A strand with free backbone groups needs hydrogen-bond partners, while the nonpolar side chains around it need shelter from water. This site on acyl-CoA-binding domain-containing protein 5 from Dinophyceae posed both problems for a 68-residue minibinder. All structures and binding effects described here were computed, and none was measured in a laboratory.

The target sequence, possibly one domain of the protein: MAFEGLNYPCWELLDCQGEVPQSRSGHTCALYNNRYLYIFGGFDGSSCFDDLYVLDLETRLWRRIEAGGDRPSGRASHSAVTDQLAGVMYIFGGSGSHFGYTNKRDLCEFCFETECWRLLSNPVEDTPSARYGQSMVAYQQGDQRGGAVELHLISG

The starting binder: MDRPDVLLANWPELSDEEREFRAVTAKSGDEYMAVVSLPDGEVLTFRSDDPERITVEVAELREAYERR

Predicted complex (target, then binder):
């Protein structure tokens, strides 16, 4: 319990309009340019979503993104990380609509400027298995390294 | 109809530099997904079904960053 000495926030419920996504759980959030909140996937109690929405925190308007490219299948409990310099979001893993345990192991990249997905990898079964994490951290070595990104899988 | 709740963290006494510290959560059902943007451009995410834990973690991140 770390109450004392902390400066706690006051939470404001935003009144957002536009193309509002349906209620869901197990989705991911990615914040880009300290302004654009992206939500991908999730589960509504029956099936997994494969849609992508963006909320502009300044205008408070949601927009459904009609994404191109190698769109990921519907999933929940996946991981997401954002590379601010490259302008992309990475999605890893999760579970799909056919149950029970359809553990996904693909790595997908969404480019914010083009609004297109790219499949980066889909690991084969010869990696026996350690439960690789449900969260993933994109580590960018120094802003001066020409934009290279090292992806580190962290077990959640 | 049914939609996620989006909550924005406010610290009323923030400077302009401190305003770049942003924490947002999107809640659906019992689960919060918190996203914290640090002034150096790093973005951290975590999730919890306990709103008090989210609040404490956001406050701890801000305090750790301000001590730098």
């Amino acid at each position: 319990m770390a109450f004392e000495g902390l400066n706690y926030p006051c939470w404001e419920l935003l009144d957002c309009q536009g193309e509002v996504p349906q209620s869901r759980s197990g989705h991911t959030c990615a914040l880009y340019n300290n302004r654009y909140l992206y939500i991908f996937g999730g589960f509504d109690g029956s099936s997994c979503f494969d849609d992508l929405y963006v909320l502009d925190l300044e205008t408070r308007l949601w927009r459904r993104i009609e994404a191109g490219g190698d769109r990921p299948s519907g999933r929940a409990s996946h991981s997401a990380v954002t590379d601010q310099l490259a302008g992309v979001m990475y999605i890893f893993g999760g579970s799909g609509s056919h149950f029970g345990y359809t553990n996904k192991r693909d790595l997908c990249e969404f480019c914010f400027e083009t609004e297109c997905w790219r499949l980066l990898s889909n690991p084969v079964e010869d990696t026996p298995s350690a439960r690789y994490g449900q969260s993933m951290v994109a580590y960018q070595q120094g802003d001066q390294r020409g934009g290279a990104v090292e992806l580190h899988l962290i077990s959640g | 109809m049914d939609r996620p709740d989006v909550l924005l963290a406010n610290w009323p006494e923030l400077s302009d530099e401190e305003r770049e510290f942003r924490a947002v959560t999107a809640k659906s059902g019992d689960e919060y997904m918190a996203v914290v943007s640090l002034p150096d451009g790093e973005v951290l995410t975590f999730r919890s079904d306990d709103p008090e834990r989210i609040t404490v973690e956001v406050a701890e991140l801000r305090e750790a960053y301000e001590r730098r």

In the starting model, the binder's first strand paired with the target's backbone at Cys10, Glu12 and Leu14. Its other strands reached target residues including Cys29 and Leu31, and its helix lay against the target's Leu6, Tyr8, Pro9 and Trp11. Each trial altered the working design, meaning the best design up to that point.

The first trial changed leucine 7 to tyrosine in the binder's first strand, where the leucine rested against the target's Trp11 and Leu13. The prediction for this change read: probably a better binder. Tyr7 kept those neighbors and also reached the target's Glu12, although binder Val6 lost its packing against target Leu14. A broad aromatic ring may have covered this stretch of strand more fully. The change was kept.

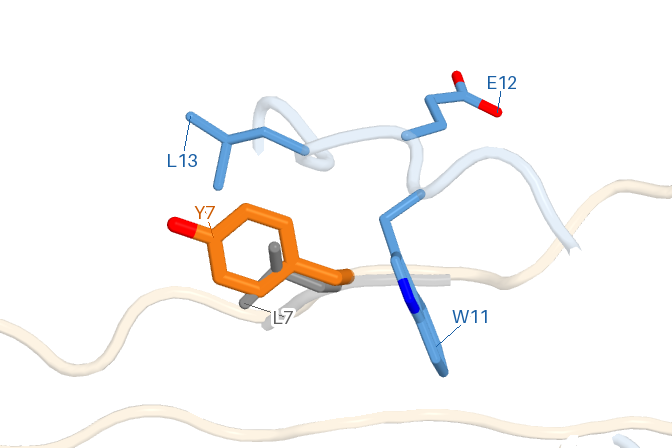
Leucine 7 to tyrosine, with the old side chain in gray, the new one in orange, and the target's Trp11, Glu12 and Leu13 in blue. Here and below, any dashes link polar atoms that lie close in one sampled model; the description keeps to bonds found in a majority of the models.

The second trial changed glutamate 63 to proline in the helix, where the glutamate lay against the target's Leu6. The binder bearing proline was predicted to stick less well than the working design. Pro63 only grazed that leucine, and binder Pro12 lost contact with target Cys10. Proline lacks the backbone hydrogen that a helix uses for bonding, so it probably disturbed the local fold. Glutamate stayed.

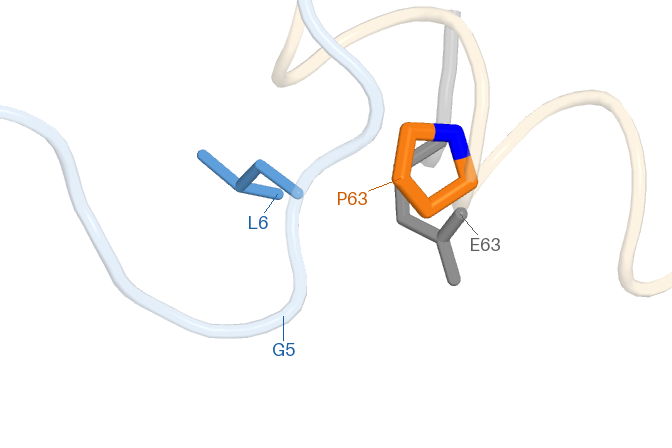
Glutamate 63 to proline, with the target's Gly5 and Leu6.

The third trial changed alanine 26 to isoleucine and valine 35 to phenylalanine, in the second and third strands. The alanine had scarcely reached the target's Cys29, while the valine touched Cys29 and Leu31. For this variant, binding was expected to be stronger than the working design's. Ile26 met the target's Cys29, Leu37 and Trp62, and Phe35 covered its Cys29, Ala30, Leu31 and Leu37. The larger side chains likely filled out a nonpolar patch, though neither was tested alone. Both were carried forward.

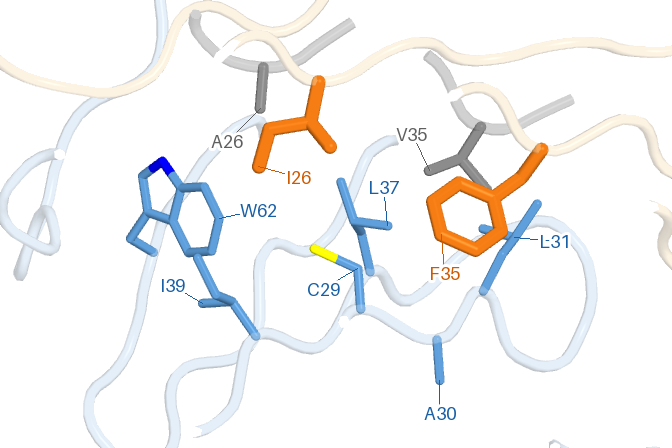
Valine 35 to phenylalanine and alanine 26 to isoleucine, with target Cys29, Leu31, Leu37 and Trp62.

The fourth trial changed arginine 3 to glutamine and arginine 53 to methionine. Arg3, in the opening loop, touched the target's Val20 and hydrogen-bonded to its Cys16 and Ser23; Arg53, in the helix, had no lasting partner. The computed verdict: probably a neutral change. Gln3 kept all but the Ser23 bond, and the binder shifted, gaining contacts with target Asn7 and Asn34 while its Ile26 left target Leu37 and Trp62. Gains and losses may have canceled. Neither change was kept.

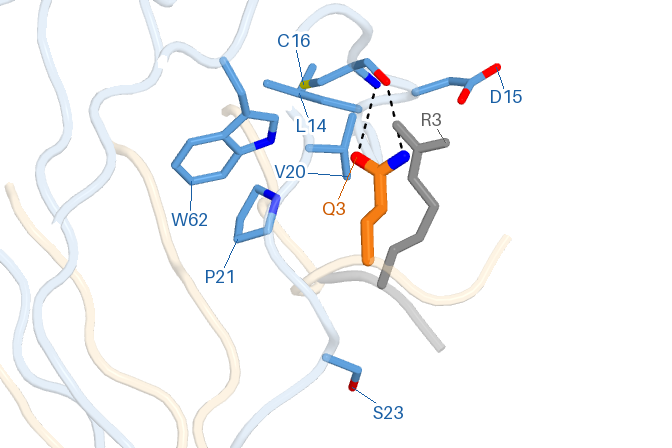
Arginine 3 to glutamine, with target residues including Cys16, Val20 and Ser23.

The fifth trial changed arginine 53 to glutamate, reversing the charge at that unengaged helix position. The binder bearing glutamate was predicted to stick about as well as the working design. Glu53 found no stable partner either, which probably explained the indifference to charge. Arginine remained.

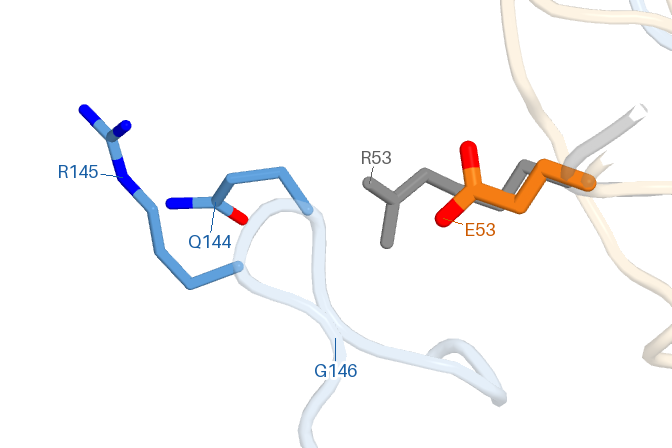
Arginine 53 to glutamate, with the target's Gln144, Arg145 and Gly146.

The sixth trial changed proline 4 to valine in the opening loop, where the proline lay along the target's Pro21, Gln22 and Ser23. For the valine variant, the expectation was stronger binding than the working design's. The binder repositioned, and Val4 both touched target Pro21 and formed a backbone-to-backbone hydrogen bond with it. Valine has the amide hydrogen that proline lacks, a plausible source of the gain. The change joined the working design.

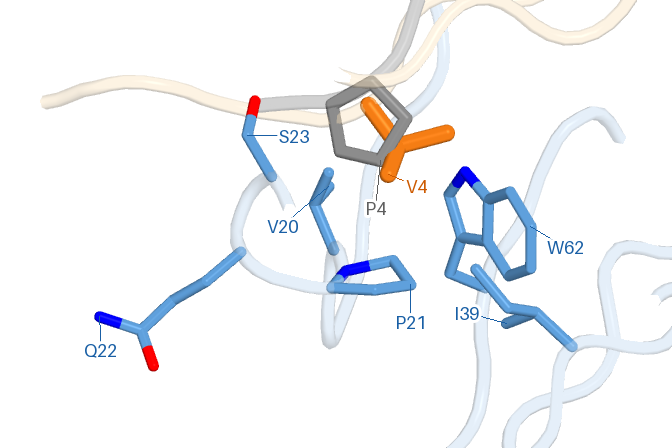
Proline 4 to valine, with target residues including Pro21, Gln22 and Ser23.

The seventh trial changed serine 37 to glutamine and glutamate 57 to arginine. The serine, in the third strand, hydrogen-bonded to the target's Asn34; the glutamate, in the helix, had no regular target contact. The prediction for the pair: probably neutral. Gln37 leaned on that asparagine and bonded to its backbone, while Arg57 stayed free. Trading one polar contact for another may have offered little, and both changes were set aside.

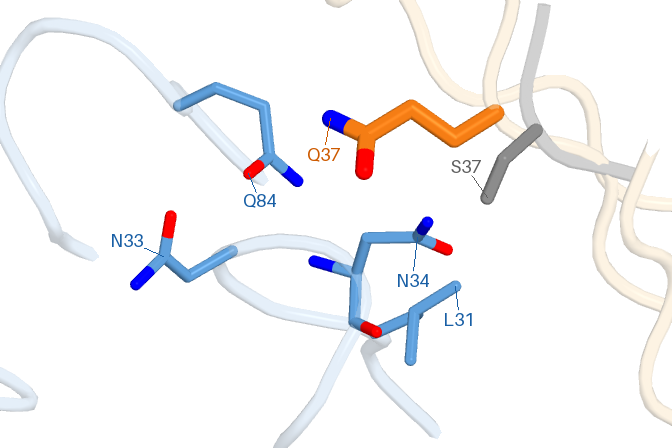
Serine 37 to glutamine, with the target's Leu31, Asn33, Asn34 and Gln84.

The eighth trial changed arginine 22 to glutamine in a loop, arginine 47 to leucine in the fourth strand, and glutamate 60 to phenylalanine in the helix. The old residues, respectively, brushed the target's Asn34, bonded to its His27 backbone and touched its Phe3. The binder bearing all three changes was predicted to hold about as well as the working design. Gln22 hydrogen-bonded to target Asn34, Leu47 had no consistent partner, and Phe60 skimmed target Leu6. These contacts may have been minor or offset one another. None of the changes was adopted.

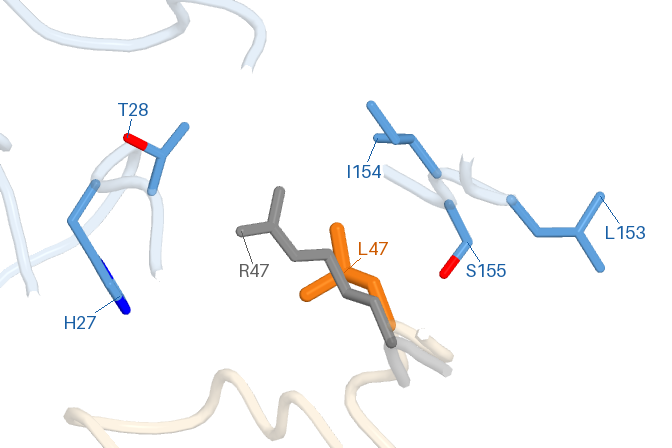
Arginine 47 to leucine, with target residues including His27 and Thr28.

The ninth trial changed alanine 9 to histidine and glutamate 42 to lysine. The alanine, in the first strand, sat against the target's Pro9 and Trp11, while the glutamate, in the fourth, was unengaged. For this variant, expected binding was on par with the working design's. His9 kept the same neighbors and Lys42 gained none, suggesting that the extra bulk and reversed charge found little use. Both were dropped.

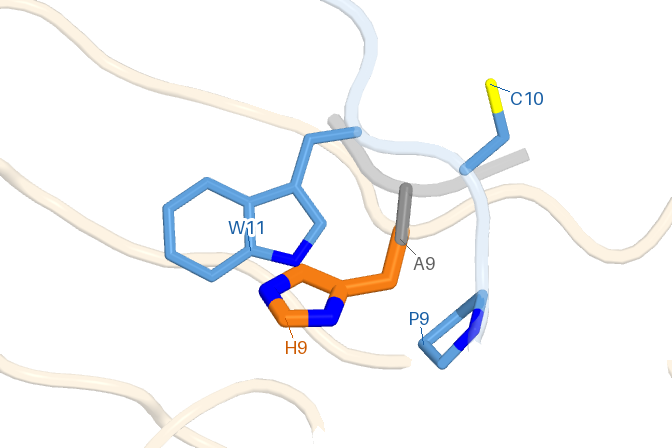
Alanine 9 to histidine, with the target's Pro9, Cys10 and Trp11.

The tenth trial changed threonine 25 to alanine in the second strand, where the threonine touched the target's Trp11. The modelled outcome: probably a neutral change. Ala25 still reached the tryptophan, so threonine's hydroxyl and methyl groups appeared dispensable. The working design stayed as it was.

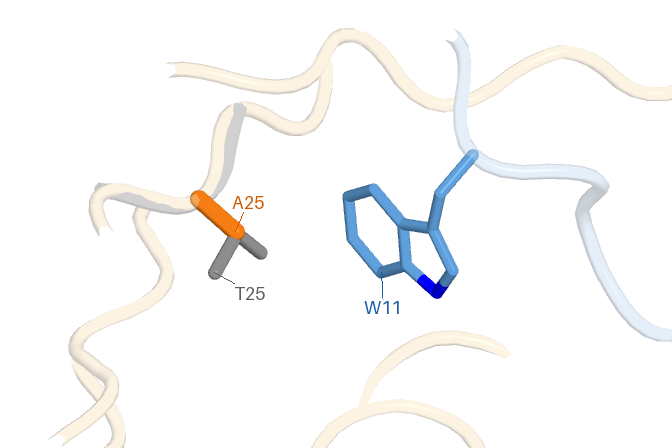
Threonine 25 to alanine, with the target's Trp11.

The eleventh trial changed valine 6 to leucine in the first strand. The valine paired with the backbone of target Leu14 and nestled among the target's Leu14, Leu37 and Leu55. The binder bearing leucine was predicted to stick far worse than the working design. Leu6 kept the backbone bond but left target Leu37 and reached Cys16 and Leu57, while binder Ile26 lost target Cys29. The longer side chain probably fitted poorly where compact, strand-favoring valine had sat, upsetting nearby packing. Valine was retained.

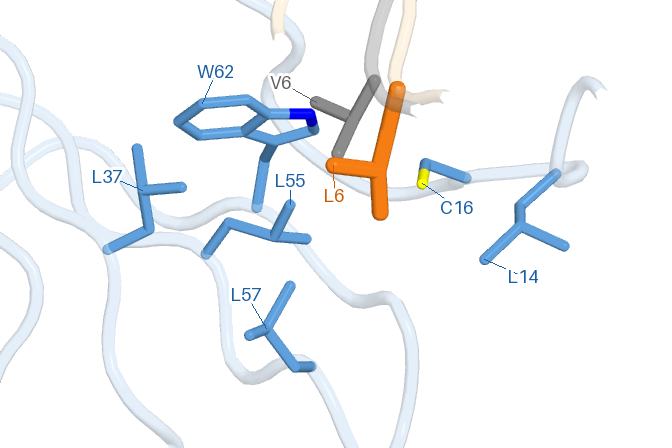
Valine 6 to leucine, with target residues including Leu14, Cys16, Leu37, Leu55 and Leu57.

The twelfth trial changed leucine 8 to valine, further along that strand. The leucine paired with the backbone of target Glu12 and touched target Leu14. For the valine variant, binding was expected to roughly match the working design's. Val8 preserved both interactions, suggesting that either nonpolar side chain could serve here. The change was not kept.

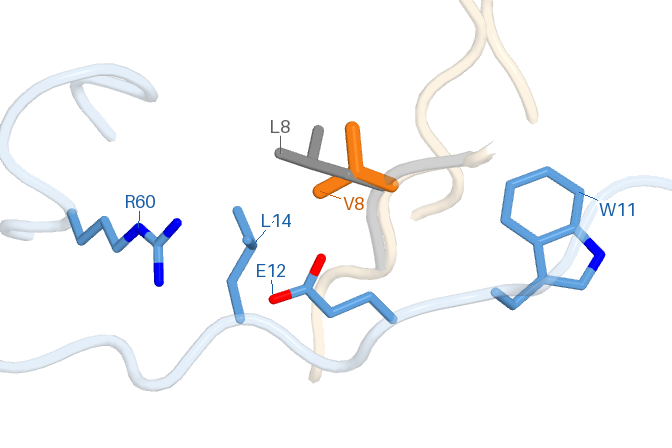
Leucine 8 to valine, with the target's Trp11, Glu12, Leu14 and Arg60.

The thirteenth trial changed methionine 1 to serine, aspartate 5 to glutamate and serine 37 to glutamine. The terminal methionine had no settled contact, the first-strand aspartate touched target Leu13, and the serine bonded to target Asn34. The prediction for the set: probably a better binder. Ser1 made a backbone hydrogen bond with target Ser23, and Glu5 stayed on Leu13. Gln37 lay against the target's Asn34, bonding to its backbone and also to target Gln84. The added bonds may have helped, but no change was isolated, and Gln37 had earlier belonged to a neutral pair. All three were carried forward.

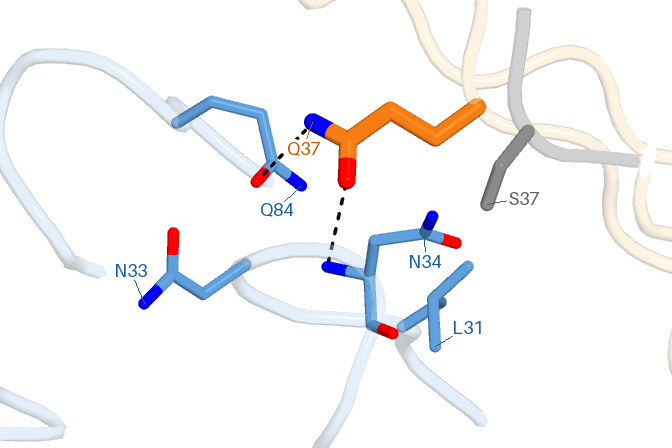
Serine 37 to glutamine, with target residues including Asn34 and Gln84.

The fourteenth trial changed valine 56 to arginine and glutamate 63 to alanine, at helix positions that then had no persistent target contact. The binder bearing both was predicted to stick about as well as the working design. Arg56 lay against the target's Phe3 and Tyr8 and hydrogen-bonded to the latter, while Ala63 grazed target Leu6. The new contacts brought no evident benefit, and neither change was kept.

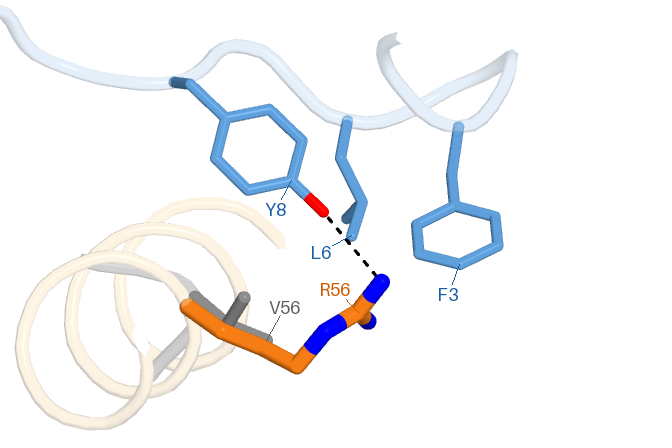
Valine 56 to arginine, with the target's Phe3, Leu6 and Tyr8.

The fifteenth trial changed glutamate 13 to aspartate, at a loop position with no steady hold on the target. For the aspartate variant, expected binding was level with the working design's. Asp13 was equally unengaged, so shortening the side chain probably mattered little. Glutamate stayed.

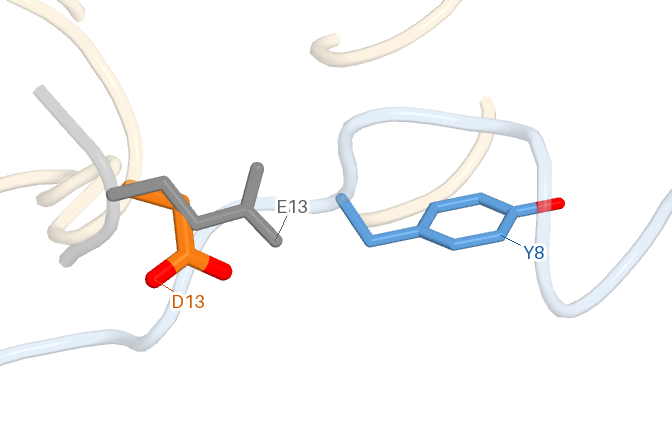
Glutamate 13 to aspartate, with the target's Tyr8.

The sixteenth trial combined glutamate 13 to aspartate with threonine 25 to alanine. As before, the glutamate was free and the threonine touched target Trp11. The computed reading: probably neutral. Asp13 found no partner and Ala25 still met the tryptophan, consistent with their separate trials. Neither was adopted.

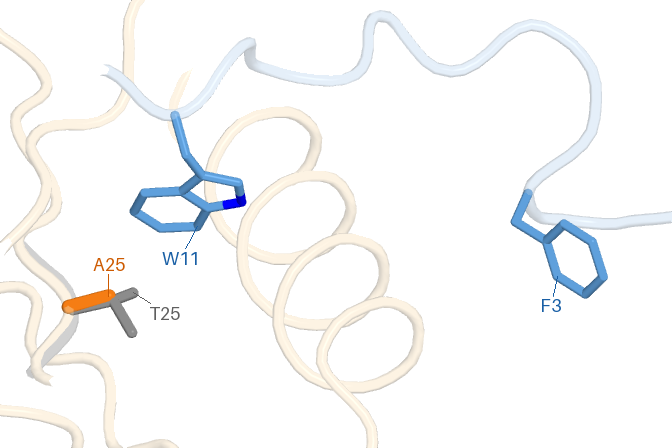
Threonine 25 to alanine, with the target's Phe3 and Trp11.

The seventeenth trial changed tyrosine 7 to lysine, where the first-strand tyrosine lay across the target's Trp11, Glu12 and Leu13. The binder bearing lysine was predicted to hold less well than the working design. Lys7 touched the same residues, so its contacts alone did not explain the decline. Since tyrosine had also outranked leucine, a flat, rigid ring probably suited this surface best of the three. Tyrosine remained.

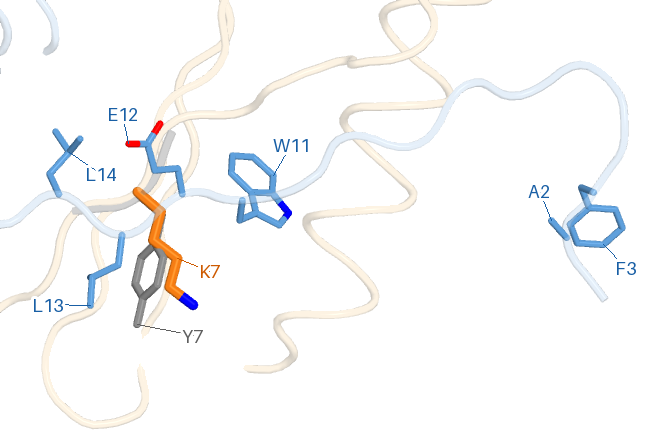
Tyrosine 7 to lysine, with target residues including Trp11, Glu12 and Leu13.

The eighteenth trial changed asparagine 10 to arginine at the end of the first strand. The asparagine paired with the backbone of target Cys10 and hydrogen-bonded to target Glu12. For the arginine variant, binding was expected to be on par with the working design's. Arg10 kept the backbone bond and formed a salt bridge with that glutamate, but came close to the target's Arg60. Repulsion may have offset the attraction, and asparagine stayed.

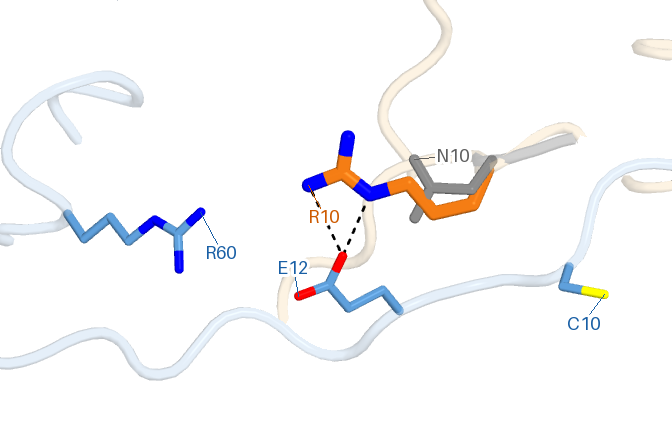
Asparagine 10 to arginine, with the target's Cys10, Glu12 and Arg60.

The nineteenth trial changed isoleucine 54 to phenylalanine in the helix, where the isoleucine rested on the target's Trp11. The prediction for this change: probably a worse binder. Phe54 hardly reached the tryptophan, and hydrogen bonds from binder Gln37 to target Gln84 and from binder Arg47 to target His27 disappeared. The ring likely could not settle into the space isoleucine had occupied. The change was discarded.

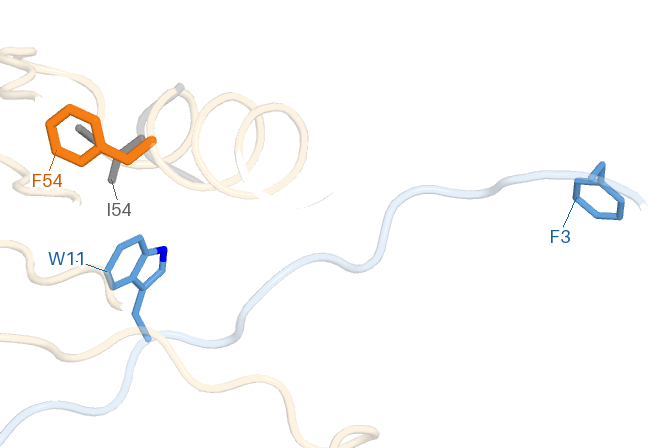
Isoleucine 54 to phenylalanine, with the target's Phe3 and Trp11.

The best design overall came from the thirteenth trial. It carried Ser1, Val4, Glu5, Tyr7, Ile26, Phe35 and Gln37, had a confidently modelled interface, and was predicted to bind far better than the start.

Its sequence: SDRVEVYLANWPELSDEEREFRAVTIKSGDEYMAFVQLPDGEVLTFRSDDPERITVEVAELREAYERR

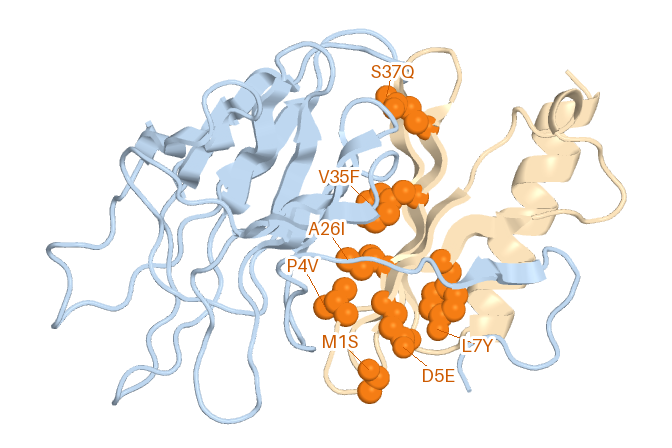
The final complex, with the target in pale blue, the binder in pale orange, and side chains that differ from the start as orange spheres.

For this target, the predictions favored a binder strand whose positions 6, 8 and 10 paired with the backbone of the target's Leu14, Glu12 and Cys10. Along that strand, they preferred compact valine at 6 and aromatic tyrosine at 7, while 8 accepted leucine or valine. Just before it, they favored a residue at 4 able to donate a backbone hydrogen bond to target Pro21.

Large nonpolar side chains at binder positions 26 and 35 were favored as a pair over the target's Cys29, Leu31, Leu37 and Trp62, and isoleucine at 54 suited the target's Trp11. At the polar margins, the binder's Ser1, Glu5 and Gln37 were favored as a group, with hydrogen bonds reaching target Ser23, Asn34 and Gln84.

The predictions argued most strongly against leucine at binder position 6, and also against lysine at 7, phenylalanine at 54 and proline at 63 in the helix. They gave little reward for altering side chains with no target partner, or for placing a salt bridge beside a like charge. Extra bulk appeared useful only where the target's surface had room for its shape.